Our target is an Lrp/AsnC family transcriptional regulator from Tateyamaria sp. The site spans two helices rich in acidic residues, along with neighbouring loops and strands.

Target sequence: MSTCVFIQIRCRPGTTYKVAEEITLREIHSELYSTSGAYDLLMKLYVPADQDVGKFINEHLLDIDGIERSMTTMTFKVF

Starting antibody Fv: VH: EVKLQESGGGLVQPGGSLKLSCATSGFSISEYLMYWVRQTPEKRLEWVAYITIYDARTYYPDTVKGRFTISRDNAKNTLYLQMSRLKSEDTAMYYCARYDLRTRESYWGQGTTVTVSS VL: DIVLTQSPSSLSASLGDTITITCHASQNIYFLLSWYQQKPGNIPKLLIYKASILHTGVPSRFSGSGSGTGFTLTISSLQPEDIATYYCQQTNKLMPTFGGGTKLEIK

Modelled complex:
């Protein structure tokens, strides 16, 4: 069973496509979009329920050069 | 049609050097992730180098870092692997490959054989 | 580097059988595991990515499971075209490594 997580990512100016490439090369996302507004990327991913989501994000997302901040939205139920 | 053709392999003594080439057609190498992968005589698969689309960043495993250099010539649509200080464990069939990040499809060449032996 | 250990190294089975191949990672790789099929004389072909997602065009008799350090490839209703060597691959943090392979033969 997997937990669905959404992450909005703000990148340094000029780094968004490099960050998107890095995320894609790591194959961590289910979906990844460039977006307008306060954030530059929106990512959907699934993390197995027996794994620590926060630890996964820290180890596989937040060390990517170019990320200034992120906002994680955990989900509980699919309708 | 996507095609990749490796060349430059051969027999070399330990400590020697070789430069592999991968001539490509049917796509622009600057628009894709390009990599070299090798298959040893024992049938083990090993990645040896990547070059990325953005900023042409290069990545290597520790086993070849500092000895191998991946590069590309966009005008000639050709990928290279410069190999130095070769060891017997570098003996393998070397393939160049294009990876499509969207579809996860890889296109490999036919490979070129490198044999490192006294 | 993350070491992937496949078991068994070779396997002989009959048409129509269900077989399983395991892949053990030396450290937690979460869901970042792929399975590849290499038929004799061909390059490897992606079967499964993210531990359990079938790649486009792969028959539903292939399935993958597992997370963390333990992963399984299952092939049901074994067909003659499934003769191949199967490799697991992890892509954790851009440092891909492959398992040693499992050679499948049909008797």
């Amino acid at each position: 069973m997997s937990t669905c997580v959404f992450i909005q990512i703000r990148c340094r100016p000029g780094t968004t496509y490099k960050v998107a490439e890095e995320i894609t090369l790591r194959e961590i996302h289910s979906e990844l979009y460039s977006t307008s507004g306060a954030y530059d990327l929106l990512m959907k991913l699934y993390v197995p329920a027996d794994q620590d989501v926060g630890k996964f994000i820290n180890e596989h997302l937040l060390d990517i050069d170019g990320i200034e901040r992120s906002m994680t939205t955990m989900t509980f139920k699919v309708f | 049609e996507v095609k990749l053709q490796e060349s430059g392999g051969g027999l070399v003594q330990p400590g020697g050097s070789l430069k592999l080439s991968c001539a490509t057609s049917g796509f622009s190498i600057s628009e894709y992730l390009m990599y070299w992968v090798r298959q040893t005589p024992e049938k083990r698969l090993e990645w040896v180098a990547y070059i990325t689309i953005y900023d042409a960043r290069t990545y290597y495993p520790d086993t070849v870092k500092g000895r191998f250099t991946i590069s590309r010539d966009n005008a000639k649509n050709t990928l290279y692997l410069q190999m130095s200080r070769l060891k017997s464990e570098d003996t393998a069939m070397y393939y160049c490959a294009r990876y499509d990040l969207r579809t996860r499809e890889s296109y490999w060449g036919q490979g070129t054989t490198v044999t490192v032996s006294s | 580097d993350i070491v992937l250990t496949q078991s068994p190294s070779s396997l002989s089975a009959s048409l129509g059988d269900t077989i399983t191949i395991t892949c053990h990672a030396s450290q937690n790789i979460y869901f970042l595991l792929s399975w590849y099929q290499q038929k004799p004389g061909n390059i490897p072909k992606l079967l499964i990515y993210k531990a359990s997602i079938l790649h486009t065009g792969v028959p539903s008799r292939f399935s993958g499971s597992g997370s963390g350090t333990g992963f399984t490839l299952t092939i049901s209703s074994l067909q003659p075209e499934d003769i191949a060597t199967y490799y697991c691959q992890q892509t954790n943090k851009l440092m891909p490594t492959f398992g040693g392979g499992t050679k499948l033969e049909i008797k």

Every structure and outcome here comes from computation, and nothing has been measured at the bench. Residues are numbered sequentially along each chain, not by an antibody scheme.

At the outset, VH faces the target helix bearing Glu21 and Leu25, while VL covers the target's Ile28, Phe56 and His60. Each step starts from the best design so far.

## Step 1: VL position 30

We begin with VL Y30L, and computed binding goes down. The tyrosine lies against the target's Gln51, Phe56 and His60 and hydrogen-bonds to Glu59. Leucine retains only Phe56 and His60, suggesting that the ring's reach and hydroxyl matter. We keep tyrosine.

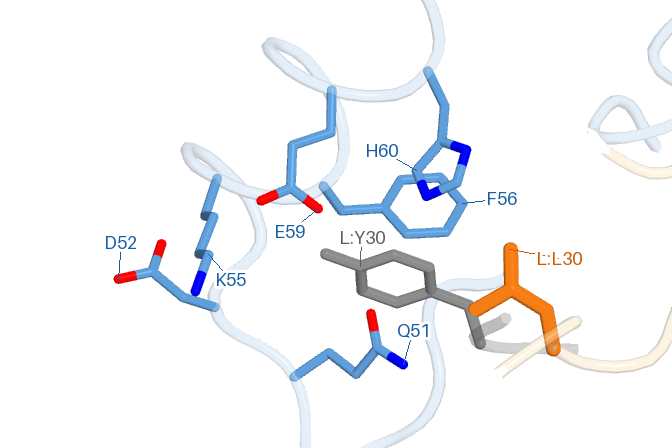
VL Y30L near Gln51, Phe56, Glu59 and His60, with the old side chain gray, the new one orange and target residues blue. In every panel, a dashed line is a polar contact in that particular model; only those that persist from model to model count as bonds in the text.

## Step 2: Two asparagines

VH T52N with VL L94N underperforms in silico and is dropped. VH position 52 still touches target Glu21, but VL Asn94 trades packing against target Glu22, Leu25 and Arg26 for a hydrogen bond to Glu22. VH Arg57 also loses its salt bridges to target Glu21 and Glu22. Either loss could contribute.

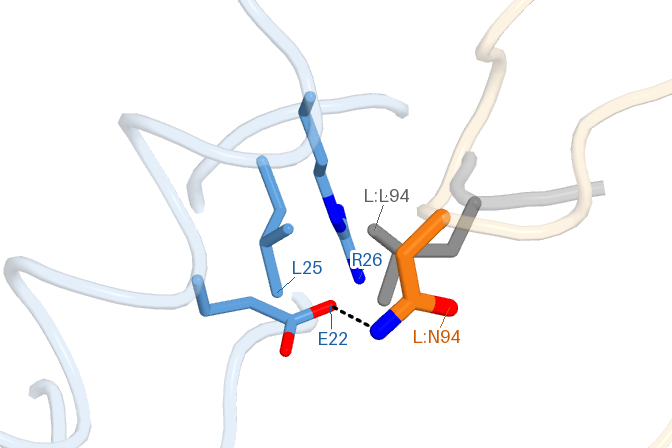
VL L94N beside target Glu22, Leu25 and Arg26.

## Step 3: VL position 32

VL L32F is expected to reduce affinity, so leucine stays. Where leucine touches only target Ile28, phenylalanine adds Glu27, Phe56 and His60. However, VL Phe31 loses target Val47, and VL Ser67 loses target Pro48 and Asp50. The larger ring may displace its neighbours.

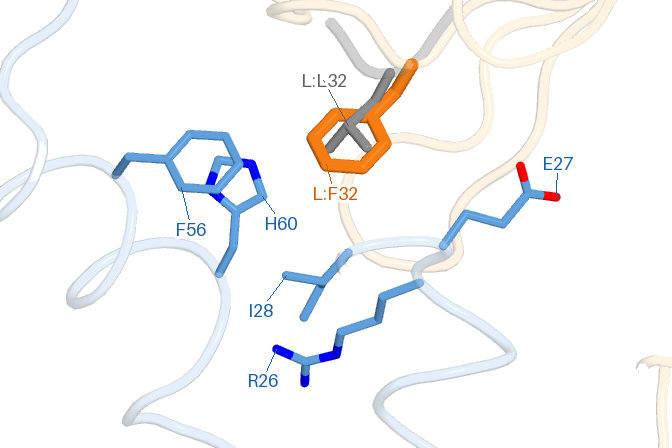
VL L32F among target Glu27, Ile28, Phe56 and His60.

## Step 4: VH position 101

With VH L101F, computed binding is essentially unchanged. The ring keeps leucine's contact with target Thr24 but gives up Leu25. Extra bulk seems to buy nothing, and we retain leucine.

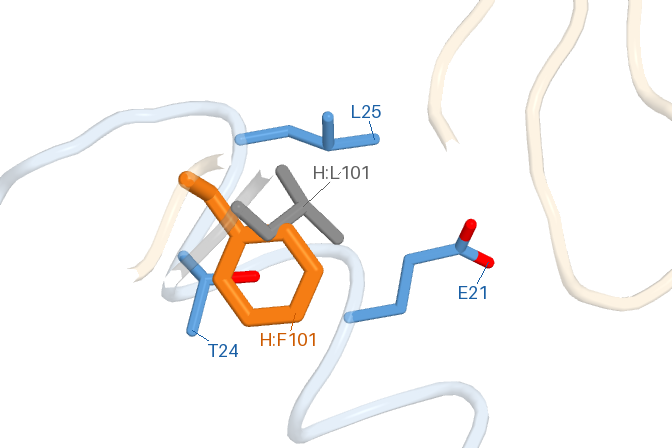
VH L101F near target Glu21, Thr24 and Leu25.

## Step 5: CDR-H3 and CDR-L1

Combining VH R104Y and VL Y30H sends computed binding sharply down. The pair removes the charge that meets target Glu27 and the tyrosine that bonds to target Glu59. The variant cannot be placed reliably, so its contacts are unknown, and neither mutation is kept.

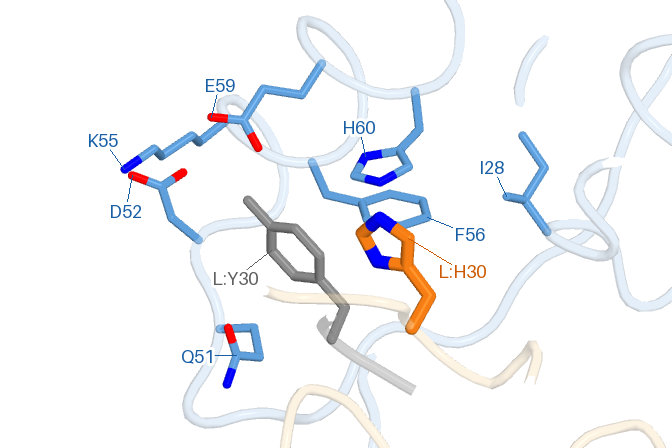
VL Y30H overlaid on the earlier pose, near target Phe56, Glu59 and His60.

## Step 6: VL positions 92 and 94

VL N92Q plus VL L94D performs about as well in silico as the best design so far, which stands. Glutamine preserves the hydrogen bond to target His60, while aspartate loses leucine's packing on target Glu22, Leu25 and Arg26. The contacts don't explain why that costs so little.

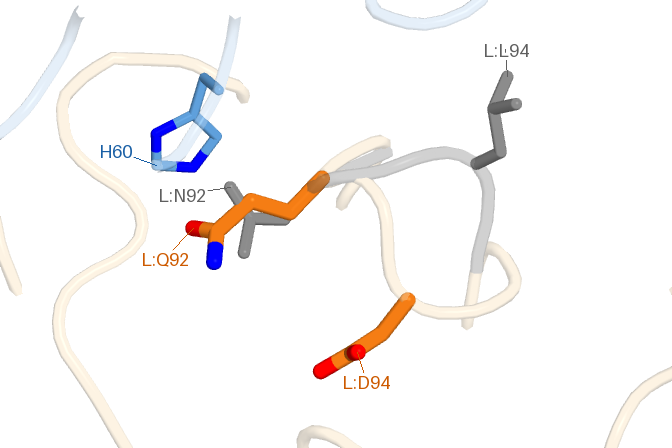
VL N92Q and L94D with target His60, the old binder overlaid on the new pose.

## Step 7: VH position 54

VH Y54S is expected to enhance affinity, and we carry it forward. Serine gives up tyrosine's packing on target Tyr17 and Glu21, keeps the backbone hydrogen bond to Glu21 and adds one from its side chain. Neighbouring VH Ile53 now packs against that glutamate too. A smaller residue may let the loop settle better.

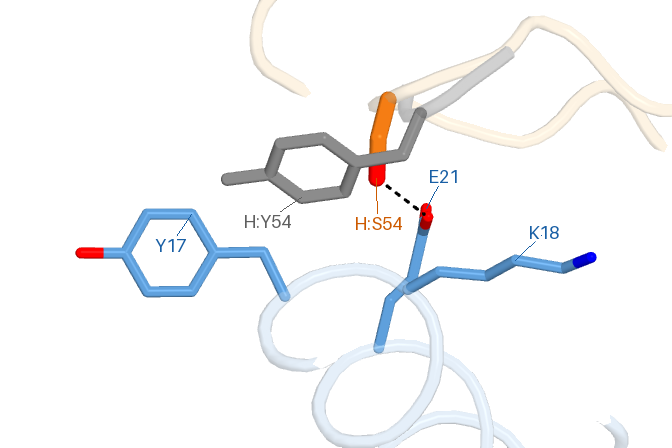
VH Y54S beside target Tyr17, Lys18 and Glu21.

## Step 8: Glycine and glutamine

Next come VH D55G and VL L32Q, which underperform badly in silico and are set aside. They remove a negative charge near target Glu21 and replace a leucine touching target Ile28 and His60. With no dependable pose, we cannot say what causes the drop.

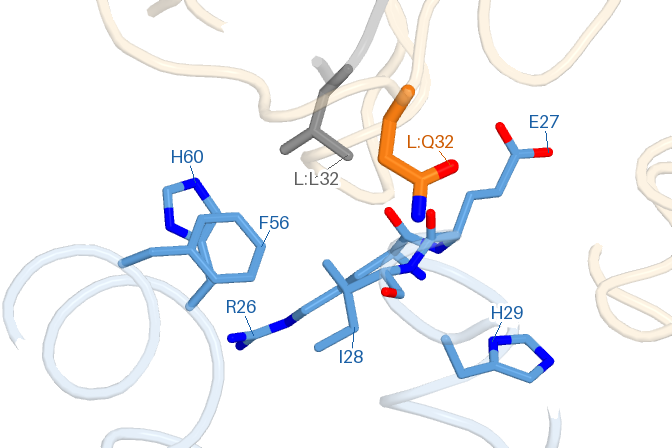
VL L32Q overlaid on the earlier pose, near target Arg26, Ile28 and His60.

## Step 9: Two rings and a serine

Under VH L33Y, VL N28S and VL L94F, computed binding goes down. VH Tyr33 adds a hydrogen bond to target Glu21, and VL Phe94 adds packing on target Glu22. But VL Ser28 loses asparagine's bond to target Gln51, and VL Phe31 leaves target Ile28. The losses may outweigh the gains, and we keep none of these mutations.

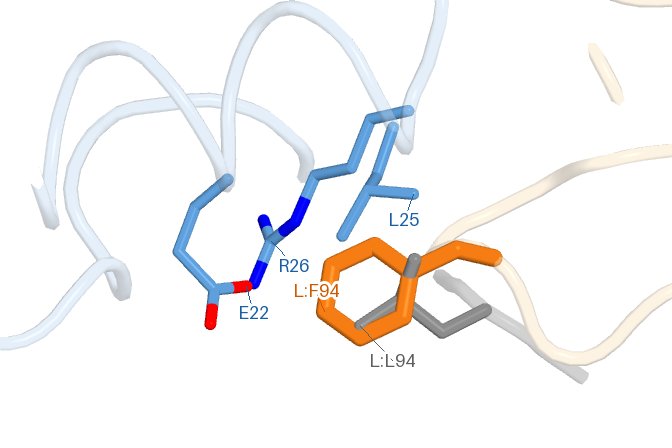
VL L94F against target Glu22, Leu25 and Arg26.

## Step 10: VL positions 34 and 94

VL S34G with VL L94A leaves expected affinity about level, and neither is adopted. The serine only grazes target Glu27, so glycine has little to lose. Alanine still reaches target Leu25, though not Arg26, suggesting that position 94 needs little bulk.

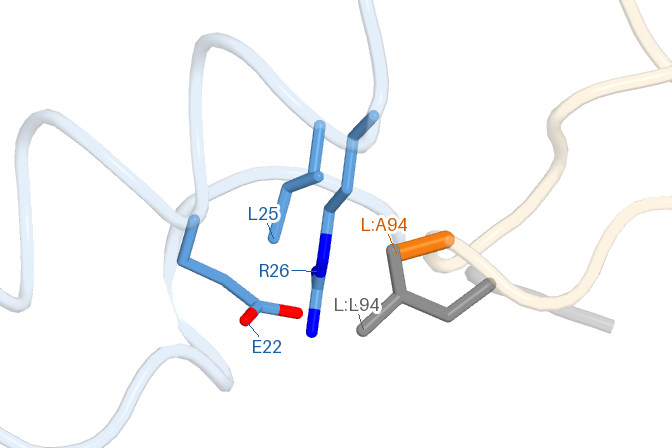
VL L94A near target Glu22, Leu25 and Arg26.

## Step 11: VL positions 30 and 31

Together, VL Y30R and VL F31W are expected to reduce affinity greatly. The original rings cover a largely nonpolar target patch including Ile28, Pro48 and Phe56. A charge and a larger ring may fit it poorly, though no trustworthy pose emerges to check. Both originals stay.

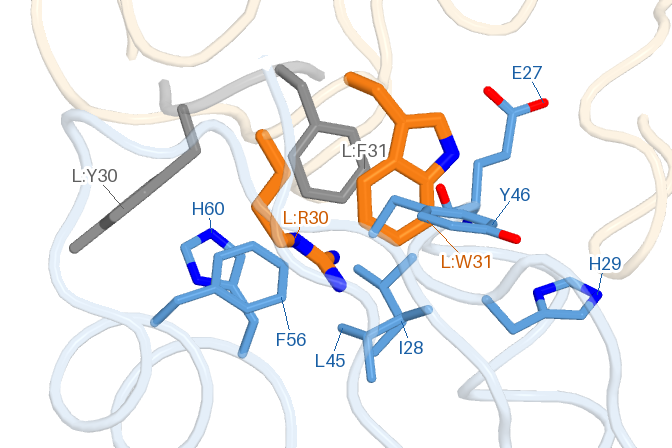
VL Y30R and F31W overlaid on the earlier pose, near target Ile28, Tyr46, Phe56 and His60.

## Step 12: CDR-H1 and CDR-L3

The combination of VH S30D, VL T91S and VL M95P underperforms in silico and is discarded. Of these positions, only VL 91 engages the target, gaining packing and a hydrogen bond to the backbone of Arg26. Perhaps losses elsewhere cost more: VL Phe31 leaves target Ile28, and VL Lys93 releases target Glu59.

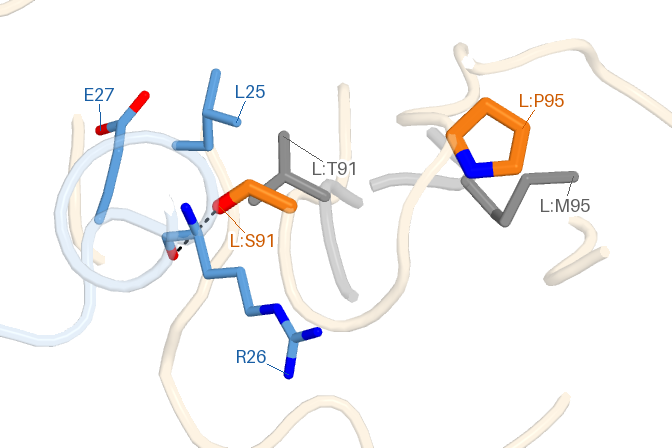
VL T91S and M95P with target Leu25, Arg26 and Glu27.

## Step 13: Replacing two aromatics

With VH Y59N and VL F31L, computed binding falls steeply, and we keep neither. VH Tyr59 hardly reaches target Glu22, whereas VL Phe31 rests on target Ile28, Pro48 and Phe56. Losing phenylalanine is the likelier cause, but the mutations come together and the new pose is uncertain.

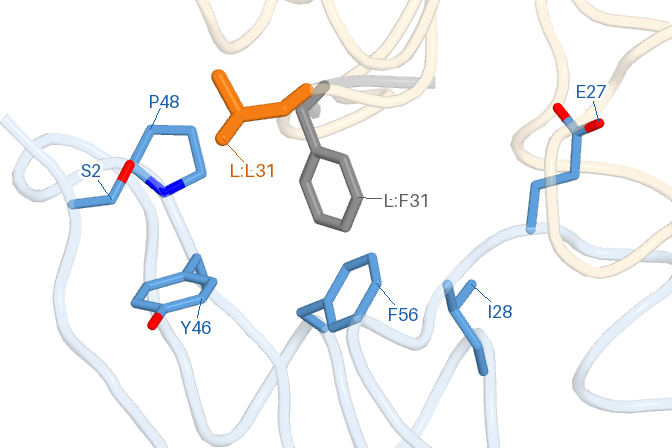
VL F31L overlaid on the earlier pose, near target Ile28, Pro48 and Phe56.

## Step 14: VH 54 and VL 32

VH S54G with VL L32Q outperforms the best design so far in silico, and both go forward. Glycine gives up serine's hydrogen bonds to target Glu21. Glutamine leaves target Ile28 but bonds to His60 and the Arg26 backbone, which its amide suits. VL Thr91 also bonds to that backbone, and VL Lys50 gains a salt bridge to target Glu27. Given step 8, any benefit from glutamine appears to depend on its company.

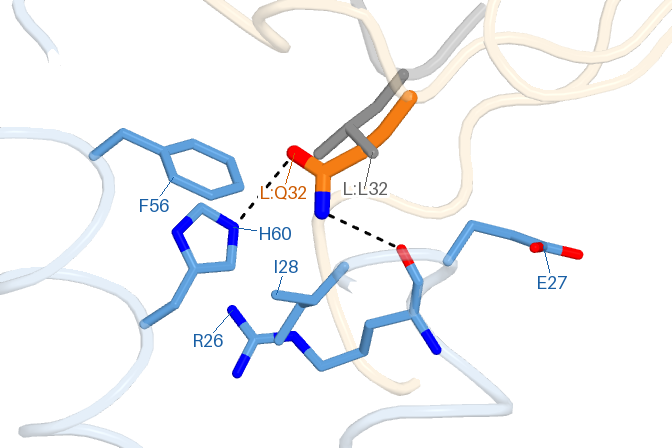
VL L32Q among target Arg26, Ile28, Phe56 and His60.

## Step 15: VH position 57

On its own, VH R57P drives computed binding far down and is not adopted. Arginine sits near the like charge of target Lys18 but forms salt bridges with Glu21 and Glu22. Proline cannot make those, which may be costly in this version of the loop. No reliable pose is available to confirm it.

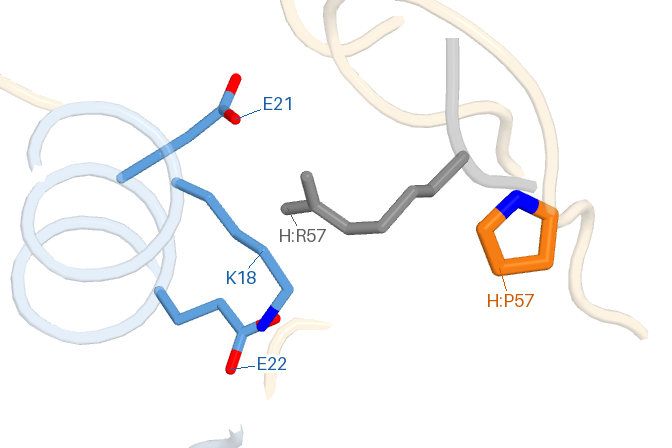
VH R57P overlaid on the earlier pose, near target Lys18, Glu21 and Glu22.

## Step 16: Glycine and two prolines

Now we combine VH D55G, VH R57P and VL L94P, and computed binding goes up, so all three stay. VH Pro57 rests on target Lys18, and VL Pro94 keeps target Arg26 while losing Glu22. VH Gly55 removes an acid near target Glu21, against which VH Ile53 packs again. Perhaps arginine becomes dispensable once that repulsion is gone, though we cannot credit any one mutation.

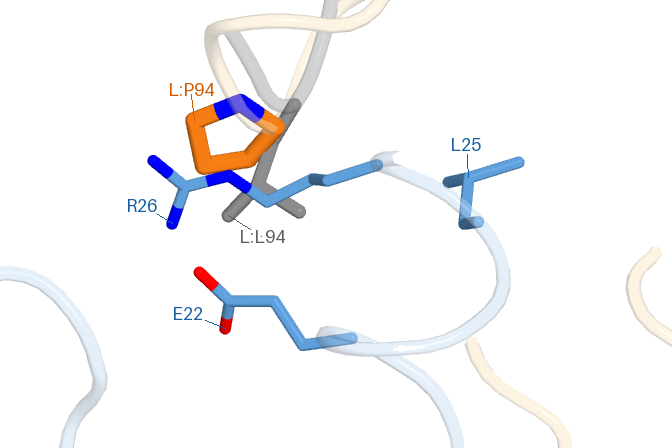
VL L94P beside target Glu22, Leu25 and Arg26.

## What this target wants

The overall best design comes from step 16 and far outperforms the start in silico. It carries VH Y54G, D55G and R57P, with VL L32Q and L94P.

Final sequence: VH: EVKLQESGGGLVQPGGSLKLSCATSGFSISEYLMYWVRQTPEKRLEWVAYITIGGAPTYYPDTVKGRFTISRDNAKNTLYLQMSRLKSEDTAMYYCARYDLRTRESYWGQGTTVTVSS VL: DIVLTQSPSSLSASLGDTITITCHASQNIYFQLSWYQQKPGNIPKLLIYKASILHTGVPSRFSGSGSGTGFTLTISSLQPEDIATYYCQQTNKPMPTFGGGTKLEIK

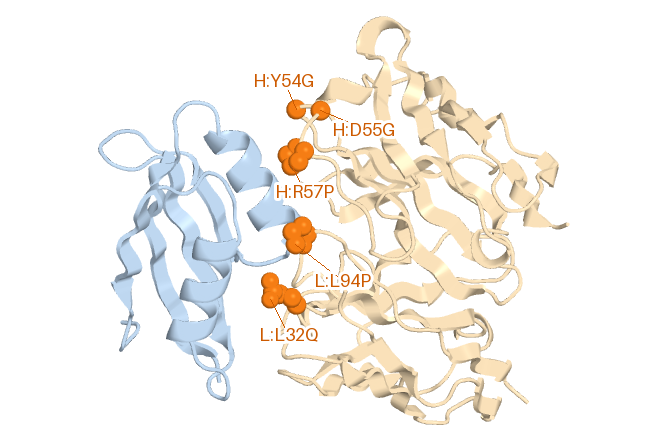
The final complex, with the target pale blue, the binder pale orange and side chains that differ from the start as orange spheres.

The predictions favor aromatic VL Tyr30 and Phe31 over the target patch around Ile28 and Phe56, since every variant replacing either does worse. Beside them, they favor polar VL Gln32 and Thr91 bonding to the target's Arg26 backbone, and positive VH Arg104 and VL Lys50 meeting target Glu27. Hydrophobic and aromatic side chains at VH 33, 47, 50, 99 and 101 surround target Leu25.

Near target Glu21, the predictions favor compact, uncharged residues at VH 54, 55 and 57, in combination with the VL mutations. They argue against phenylalanine at VL 32, and against proline at VH 57 as a lone change with VH Asp55 still present. Above all, they favor judging mutations together, because one that lowers computed binding alone can belong to a set that raises it.